# Shaping a minibinder for a bacterial HXTX phosphoesterase

The site on this bacterial phosphoesterase HXTX domain-containing protein mixed histidines and basic side chains with aromatic and aliphatic patches. A binder had to cover the nonpolar surface without stripping water from polar groups that it could not then pair. The candidate was a 66-residue minibinder with two helices.

Target sequence: MNNSDTTFAPLILTLKLDAESFAFFDALRRKHFPAERNFLSAHVTLFHNLPGSRREQIETDLNHLCRRHKSFPLLFSRWRFLGRGSAIEIESAELDSLRNELKNKWNDWLTAQDRQKFKPHITVQNKVAPEAARRLFEELSANWTSRDGAGIGIELWHYLNGPWKLAGEFAFE

Starting binder: MSEEEETEEMEERYQRLQELKQERALKRGKAFIKELKKNGLPNEEEVEDVRDEYLYDLDEDYDPFQ

Backbone model:
Amino acid sequence: MNNSDTTFAPLILTLKLDAESFAFFDALRRKHFPAERNFLSAHVTLFHNLPGSRREQIETDLNHLCRRHKSFPLLFSRWRFLGRGSAIEIESAELDSLRNELKNKWNDWLTAQDRQKFKPHITVQNKVAPEAARRLFEELSANWTSRDGAGIGIELWHYLNGPWKLAGEFAFE
Amino acid sequence: MSEEEETEEMEERYQRLQELKQERALKRGKAFIKELKKNGLPNEEEVEDVRDEYLYDLDEDYDPFQ
């Protein structure tokens, strides 16, 4: 069995939500994501696959970035059907700008997935039968009124082929 | 070969492997969408979102005992 060195494991970047928003969407995820398949808390992925060997530079860039930003508003606007689940879409000009700045800085390191159009979201259900997913999606959508939240920082994780291990936290001012 | 060159080569190999995994996931996603369309799921607006979801499937499908 080959064990990967965590130091070089790929990195994932997520937006840190204000505590109320996190608690709300994490509760939805715990309720609707199949428990036997649910290894993660609610999260907003910014980059899925950054090179672990570049961790020092990434941390330096994040420190510089986060010192220049204050917490900013998010709008949890509408539900997105995923085929086997649902995610809440996030609208935020500040988030889009921040993500684009990092995309431009890290462009040579990005995979095709991370170069695609940025559509920030929180998945609350996946891995269920499509008919059940459609029913929940319709229920969530019918009862949804846009909800305000805030981005308060960035979290960096090592991807360990399923589980994520926290590598760093970077608060906005 | 320097340590810097060895690190860059390792990163390139890992990135290529991840791209292959994503290509396989995309093929499975296309097959899944075709099957869903037989049952009227998803609608046409949702097809892109369902396809994009399969780009992330490997990260959330972790099971160390299978």
């Amino acid at each position: 069995m080959n064990n990967s060195d965590t130091t070089f494991a790929p990195l994932i970047l997520t937006l840190k939500l204000d505590a109320e928003s996190f608690a709300f969407f994490d509760a939805l995820r715990r309720k609707h994501f199949p428990a036997e398949r649910n290894f993660l808390s609610a999260h907003v992925t910014l980059f899925h696959n950054l090179p672990g060997s570049r961790r020092e530079q990434i941390e330096t860039d994040l420190n510089h970035l986060c010192r220049r930003h204050k917490s900013f508003p998010l709008l949890f606007s509408r539900w997105r059907f995923l085929g086997r689940g649902s995610a809440i879409e996030i609208e935020s000009a500040e988030l889009d700008s921040l993500r684009n700045e990092l995309k431009n800085k890290w462009n040579d390191w990005l995979t095709a997935q991370d170069r695609q159009k940025f559509k920030p979201h929180i998945t609350v259900q996946n891995k269920v039968a499509p008919e059940a997913a459609r029913r929940l999606f319709e229920e969530l959508s019918a009862n949804w009124t846009s909800r305000d939240g805030a981005g308060i920082g960035i979290e960096l994780w090592h991807y360990l082929n399923g589980p994520w291990k926290l590598a760093g936290e970077f608060a906005f001012e | 070969m320097s340590e810097e060159e060895e690190t860059e080569e390792m990163e390139e190999r890992y990135q290529r492997l991840q791209e292959l995994k994503q290509e396989r996931a995309l093929k499975r996603g296309k097959a899944f969408i075709k099957e869903l369309k037989k049952n009227g799921l998803p609608n046409e607006e949702e097809v892109e979102d369902v396809r994009d979801e399969y780009l992330y499937d490997l990260d959330e499908d972790y099971d160390p005992f299978q």

All structures were computed, and effects on binding were inferred from those models rather than measured. Each mutant was built on the current lead, the best design up to that point, and was dropped unless it surpassed it. Mutated residues belong to the binder, and their contact partners to the target.

## 1. Q18I and Y56D

Q18 lay in helix 1 and Y56 in helix 2, with no assignable contacts because the starting design could not be placed reliably. The pair was predicted to improve binding and became the current lead. I18 rested against target P10 and Y159, while D56 hydrogen-bonded to H48 and Q113. Each plausibly suited its surroundings, one nonpolar and one polar, though their contributions could not be separated.

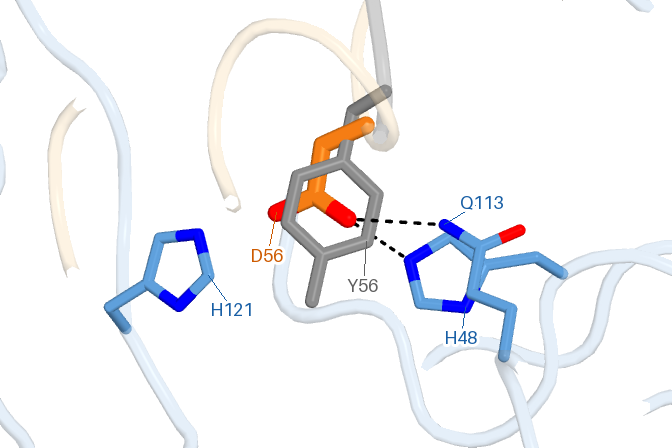
Y56D near H48, Q113 and H121, with the old side chain gray, the new one orange and target residues blue. Each close-up shows one of several predicted models, with close polar atoms joined by dashes; some don't hold up in repeat predictions, and the text doesn't count them.

## 2. D49S and E53I

In helix 2, D49 touched target R80 and formed a salt bridge with K119, despite the like-charged E89 nearby. E53 contacted L82 and hydrogen-bonded to N126. Predicted affinity fell sharply, and no dependable pose remained. Serine cannot form a salt bridge, nor isoleucine a side-chain hydrogen bond, so either loss may have mattered.

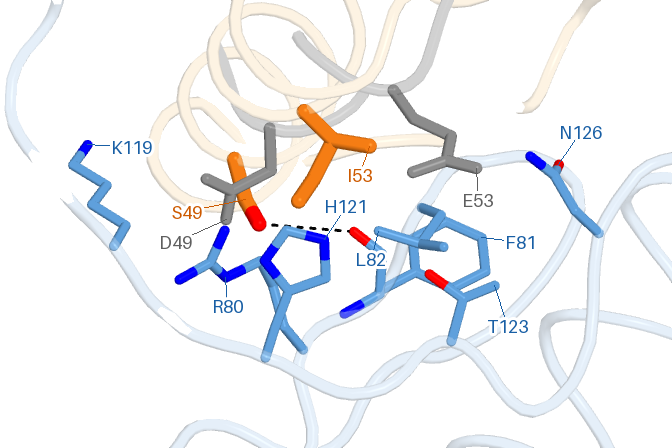
E53I and D49S beside target R80, L82, K119 and N126.

## 3. L17Y and I18H

On helix 1, L17 leaned on target N161, and I18 on P10 and Y159. This mutant came out behind in the prediction, its placement uncertain. Polar histidine may have suited the two target rings less well than isoleucine, although the bulkier Y17 could also have interfered.

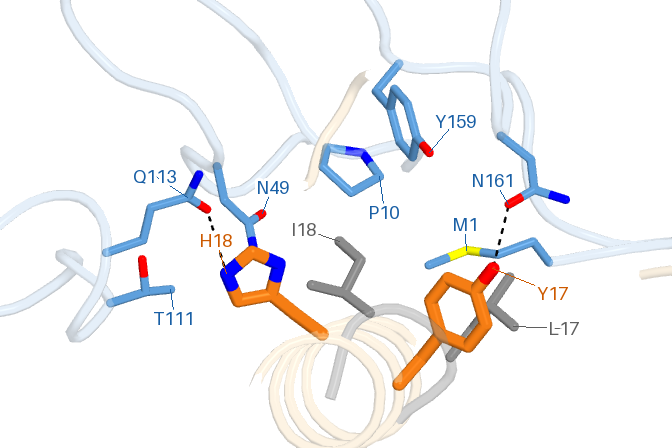
I18H and L17Y near target P10, Y159 and N161.

## 4. Y14F, E53P and P64K

Y14, in helix 1, lay along target D5, F8, A9 and P10 and hydrogen-bonded to the D5 backbone. E53 met L82 and N126, while loop residue P64 grazed E36 and F39. The mutations were predicted to weaken binding greatly, leaving no credible pose. Phenylalanine lacks the tyrosine hydroxyl, and proline probably disturbed helix 2.

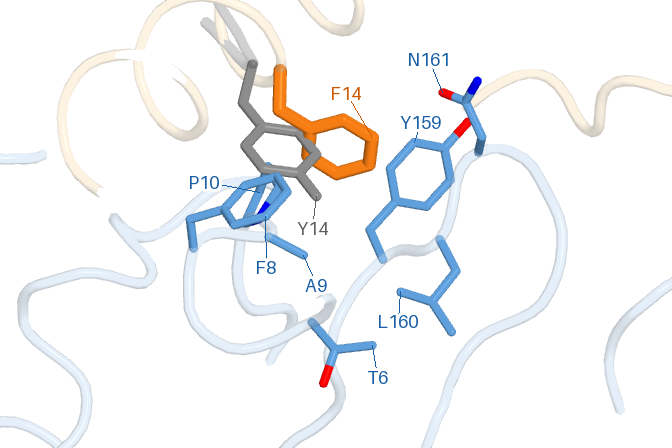
Y14F beside target F8, A9 and P10.

## 5. L55H and D57T

In helix 2, the L55 backbone hydrogen-bonded to target Q113, while D57 hydrogen-bonded to N126 and paired with K127. Predicted affinity decreased steeply, and the binder's position became unclear. A backbone bond can survive substitution, so losing the charge opposite K127 seemed the likelier cause.

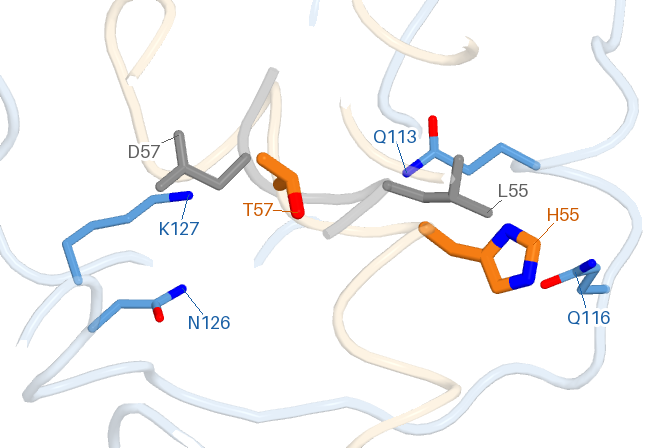
L55H and D57T near target Q113, N126 and K127.

## 6. T7M, M10A and E46K

Early in helix 1, T7 touched target F8, and M10 touched D5 and F8. E46, in helix 2, lay against F81 and formed a salt bridge with R134. The mutant finished far behind in the prediction, without a reliable pose. Lysine would repel R134 and alanine would cover less of F8, either of which could have contributed.

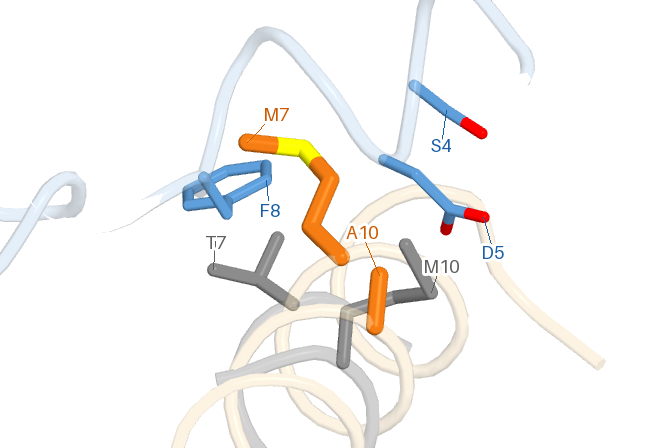
M10A and T7M near target S4, D5 and F8.

## 7. D49T, D59S and E60R

Along helix 2, D49 paired with target K119, D59 hydrogen-bonded to Y159 and touched G162, and the E60 backbone bonded to R37. These mutations were predicted to impair binding severely, and the pose was unresolved. Removing three acids and adding an arginine probably suited this basic surface poorly.

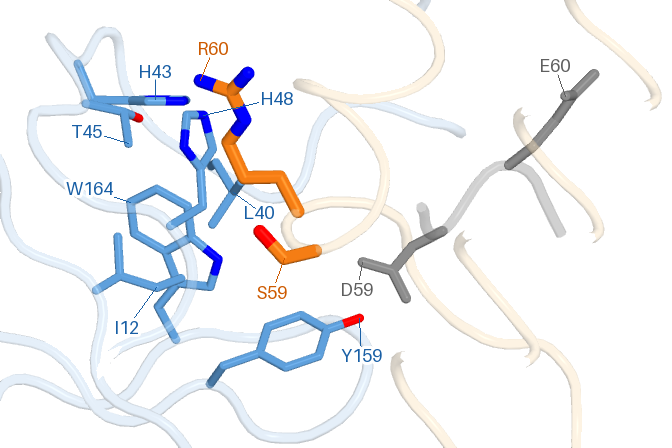
E60R and D59S near target H43, H48, Y159 and W164, with the mutant overlaid on the earlier pose.

## 8. E53Q and D59I

E53 contacted target L82 and N126, while D59 contacted Y159 and G162. Predicted affinity rose substantially, and both mutations entered the current lead.

The binder shifted. Q53 kept L82 but lost N126. I59 nestled against target I12, H48, Y159 and W164, with a backbone hydrogen bond to W164. Elsewhere, binder E11 gained a salt bridge to target R54, while some helix 1 contacts with D5 and F8 disappeared. Putting a hydrocarbon in a largely nonpolar pocket was the likeliest benefit, though I59 was not tested alone.

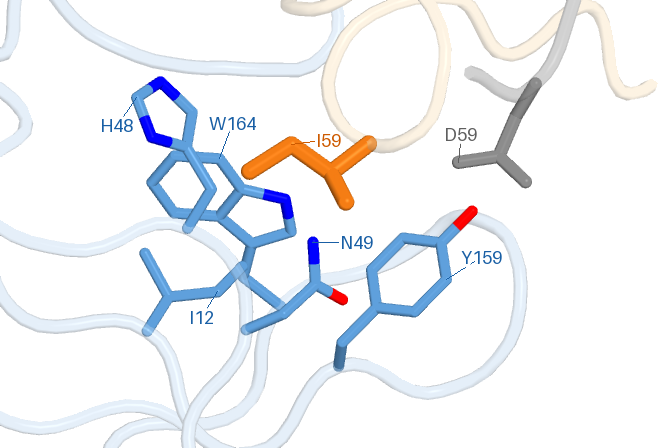
D59I among target I12, H48, Y159 and W164, with the old binder overlaid on the new pose.

## 9. E46Y, I59V and E60D

E46 met target F81 and R134, I59 occupied its pocket, and E60 now touched L40 and hydrogen-bonded to H43. A large drop in predicted affinity followed, with no trustworthy pose. Tyrosine removed the charge facing R134, and the shorter valine and aspartate may have fallen short of their partners.

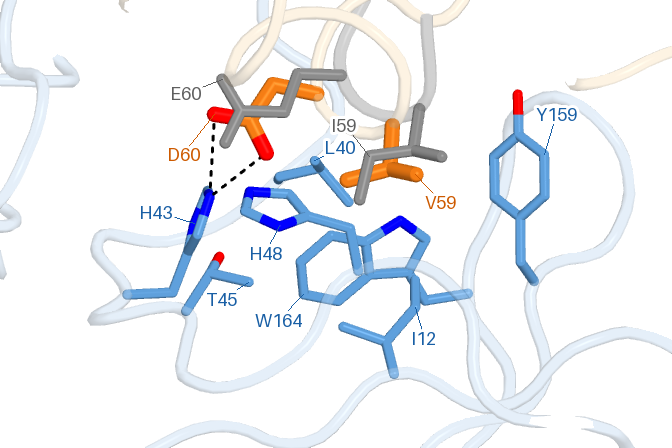
I59V and E60D near target I12, H43, H48 and W164.

## 10. Y14W, L55I and D61S

Y14 rested on target P10 and L55 on Q113, while loop residue D61 formed salt bridges with R37 and K127. The mutant was predicted to weaken binding markedly.

In a shifted pose, W14 reached target M1, A9, P10, L160 and N161 and bonded to the D5 backbone. However, I55 had no consistent partner, S61 only brushed G162, and binder D56 lost its bond to H48. The broader aromatic contact apparently could not offset the lost polar pairings.

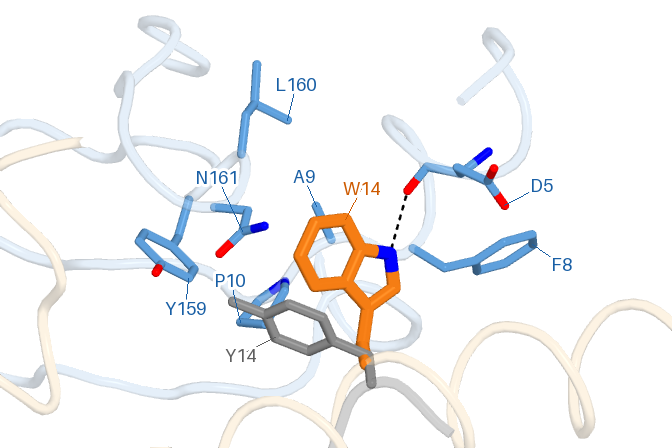
Y14W near target D5, A9, P10 and N161, with the old binder overlaid on the new pose.

## 11. I59V and D63E

I59 contacted target I12, H48, Y159 and W164, and loop residue D63 touched R37. Predicted affinity decreased. E63 still touched R37, whereas V59 kept its backbone bond to W164 but no longer packed against that residue. Valine, one carbon smaller, probably filled the pocket less completely.

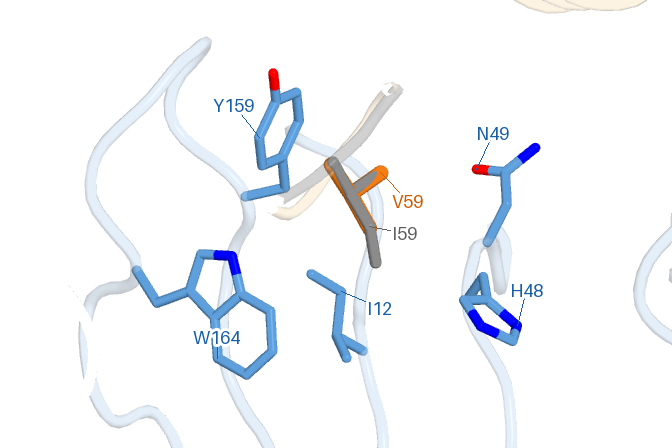
I59V among target I12, H48, Y159 and W164.

## 12. T7Q and V50Y

T7 merely skimmed target S53, while V50, in helix 2, sat against L82 and G83. The pair came out well behind in the prediction and could not be placed with confidence. Tyrosine was probably too large for a position so near the target backbone.

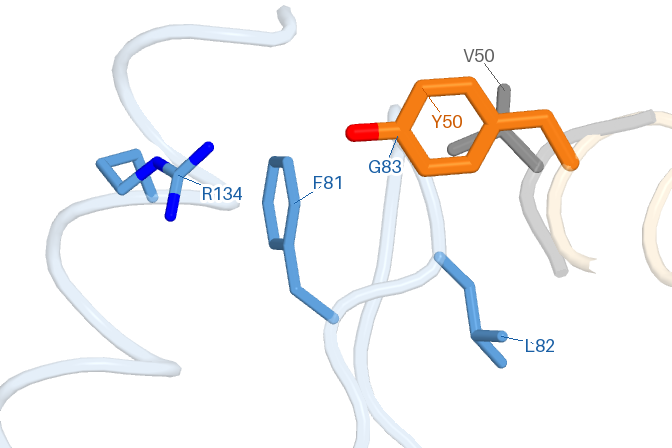
V50Y beside target F81, L82 and G83.

## 13. L36T, E46P and E60P

L36, in helix 1, touched target P130. E46 engaged F81 and R134, and E60 engaged L40 and H43. Predicted affinity fell heavily, and no clear pose emerged. The prolines removed two carboxylates and, lacking backbone amide hydrogens, may also have distorted helix 2.

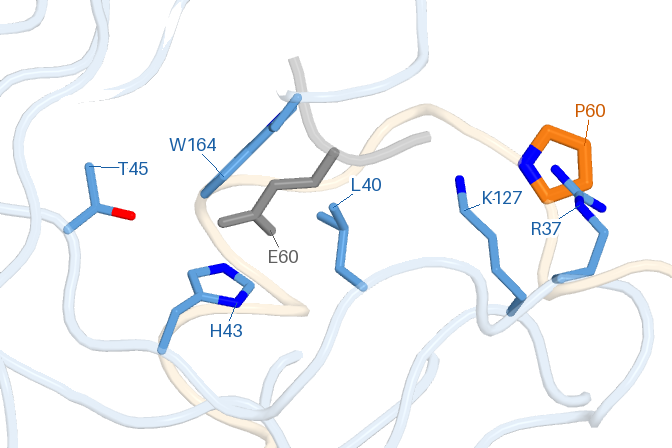
E60P near target L40, H43 and T45, with the mutant overlaid on the earlier pose.

## 14. F32S and D56L

F32, in helix 1, covered target G83, R84 and P130, while D56 hydrogen-bonded to H48, Q113 and H121. The changes were predicted to impair binding badly, leaving the pose undefined. Both looked mismatched: serine gave up a broad packing surface, and leucine offered polar partners no side-chain hydrogen bonds.

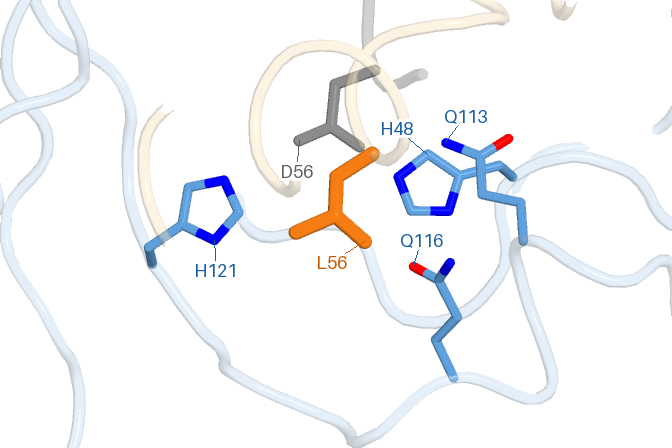
D56L near target H48, Q113 and H121.

## 15. E46R, D49H and D52L

These helix 2 acids all formed salt bridges: E46 with target R134, D49 with R80 and K119, and D52 with K119. The prediction put this mutant far behind, with no convincing placement. The likely cause was lost charge complementarity, compounded by an arginine facing R134.

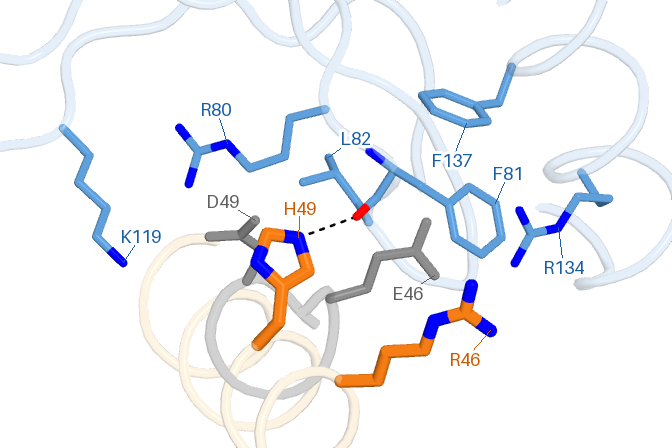
D49H and E46R near target R80, K119 and R134.

## 16. E11L, L41I and D56E

E11, in helix 1, hydrogen-bonded to target S53 and paired with R54. Loop residue L41 touched R134, and D56 bonded to H48, Q113 and H121. Together the mutations were predicted to weaken binding.

L11 touched only P51, and E56 kept only H48, although I41 reached F81, P130 and E131 and made a backbone bond to R134. The polar losses probably outweighed the added packing, with glutamate apparently too long to reproduce aspartate's network.

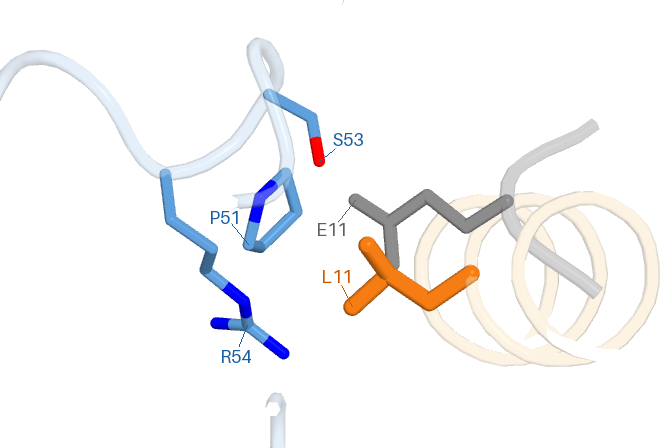
E11L near target P51, S53 and R54.

## 17. Q15N, L55Q and E60S

Q15, in helix 1, lightly touched target W109, L110 and T111. L55 met Q113, and E60 met L40 and H43. Predicted affinity decreased greatly, and the pose was no longer reliable. Serine may have been too short to reach H43, though the other mutations could have shared responsibility.

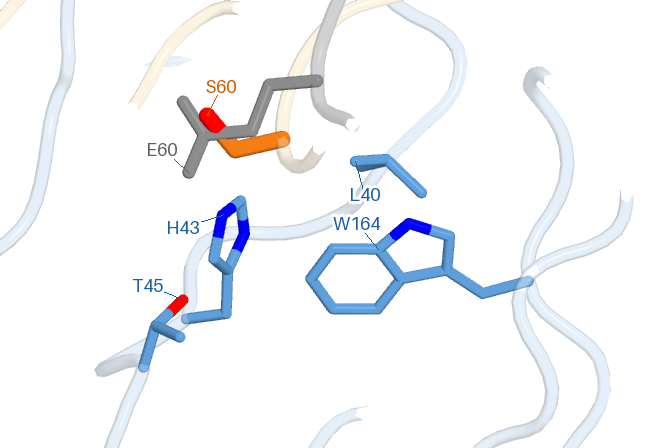
E60S near target L40, H43, T45 and W164.

## 18. L17R, P42L and L58V

L17 had no persistent partner, loop residue P42 touched target F81, and the backbone of L58, in helix 2, bonded to Y159. Predicted affinity increased, and all three mutations were kept.

R17 reached target N161, while L42 and V58 retained their predecessors' contacts. Binder T7 regained target F8, and binder E11 exchanged its R54 salt bridge for bonds to the G52 and S53 backbone. These modest rearrangements did not clearly explain the gain.

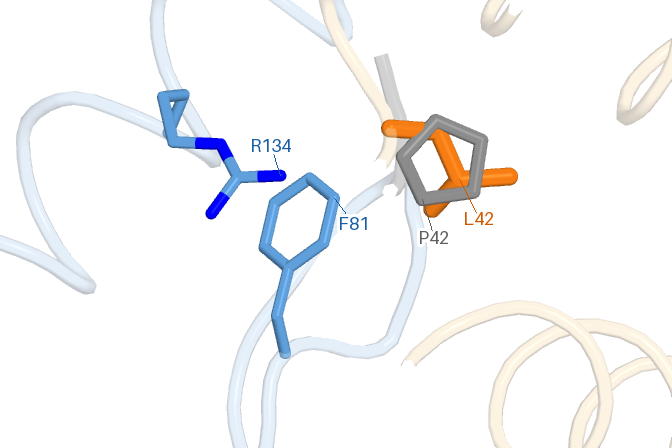
P42L beside target F81 and R134.

## The resulting design

Mutant 18 was the best overall, carrying L17R, Q18I, P42L, E53Q, Y56D, L58V and D59I. It came out far ahead of the start in the prediction, with a confidently modelled interface.

Final binder: MSEEEETEEMEERYQRRIELKQERALKRGKAFIKELKKNGLLNEEEVEDVRDQYLDDVIEDYDPFQ

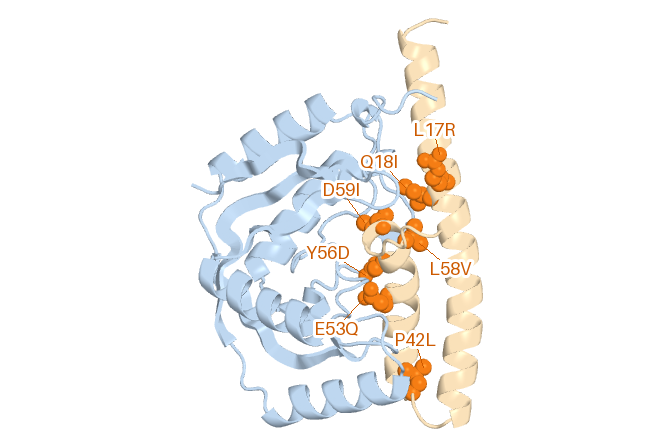
The final complex, with the target pale blue, the binder pale orange and side chains differing from the start as orange spheres.

## What this target wants

The predictions favored an acidic helix 2 and following loop: binder E46 facing target R134, D49 facing R80 and K119, D52 facing K119, D57 facing K127, and D61 facing R37 and K127. They also favored a short carboxylate at binder position 56 for target H48 and Q113, and a longer one at 60 for H43 and T45.

Nonpolar contacts appeared to need the right size. The models preferred binder I59 against target I12, H48 and Y159, and compact V50 against L82 and G83. On helix 1, they retained Y14 and I18 around target P10, and F32 and L36 on P130.

The predictions disfavored neutralizing or reversing the salt-bridging acids, placing proline in helix 2, enlarging position 50, and putting an acid or a smaller side chain at 59. Because every mutant combined mutations, these preferences for individual positions remained inferences.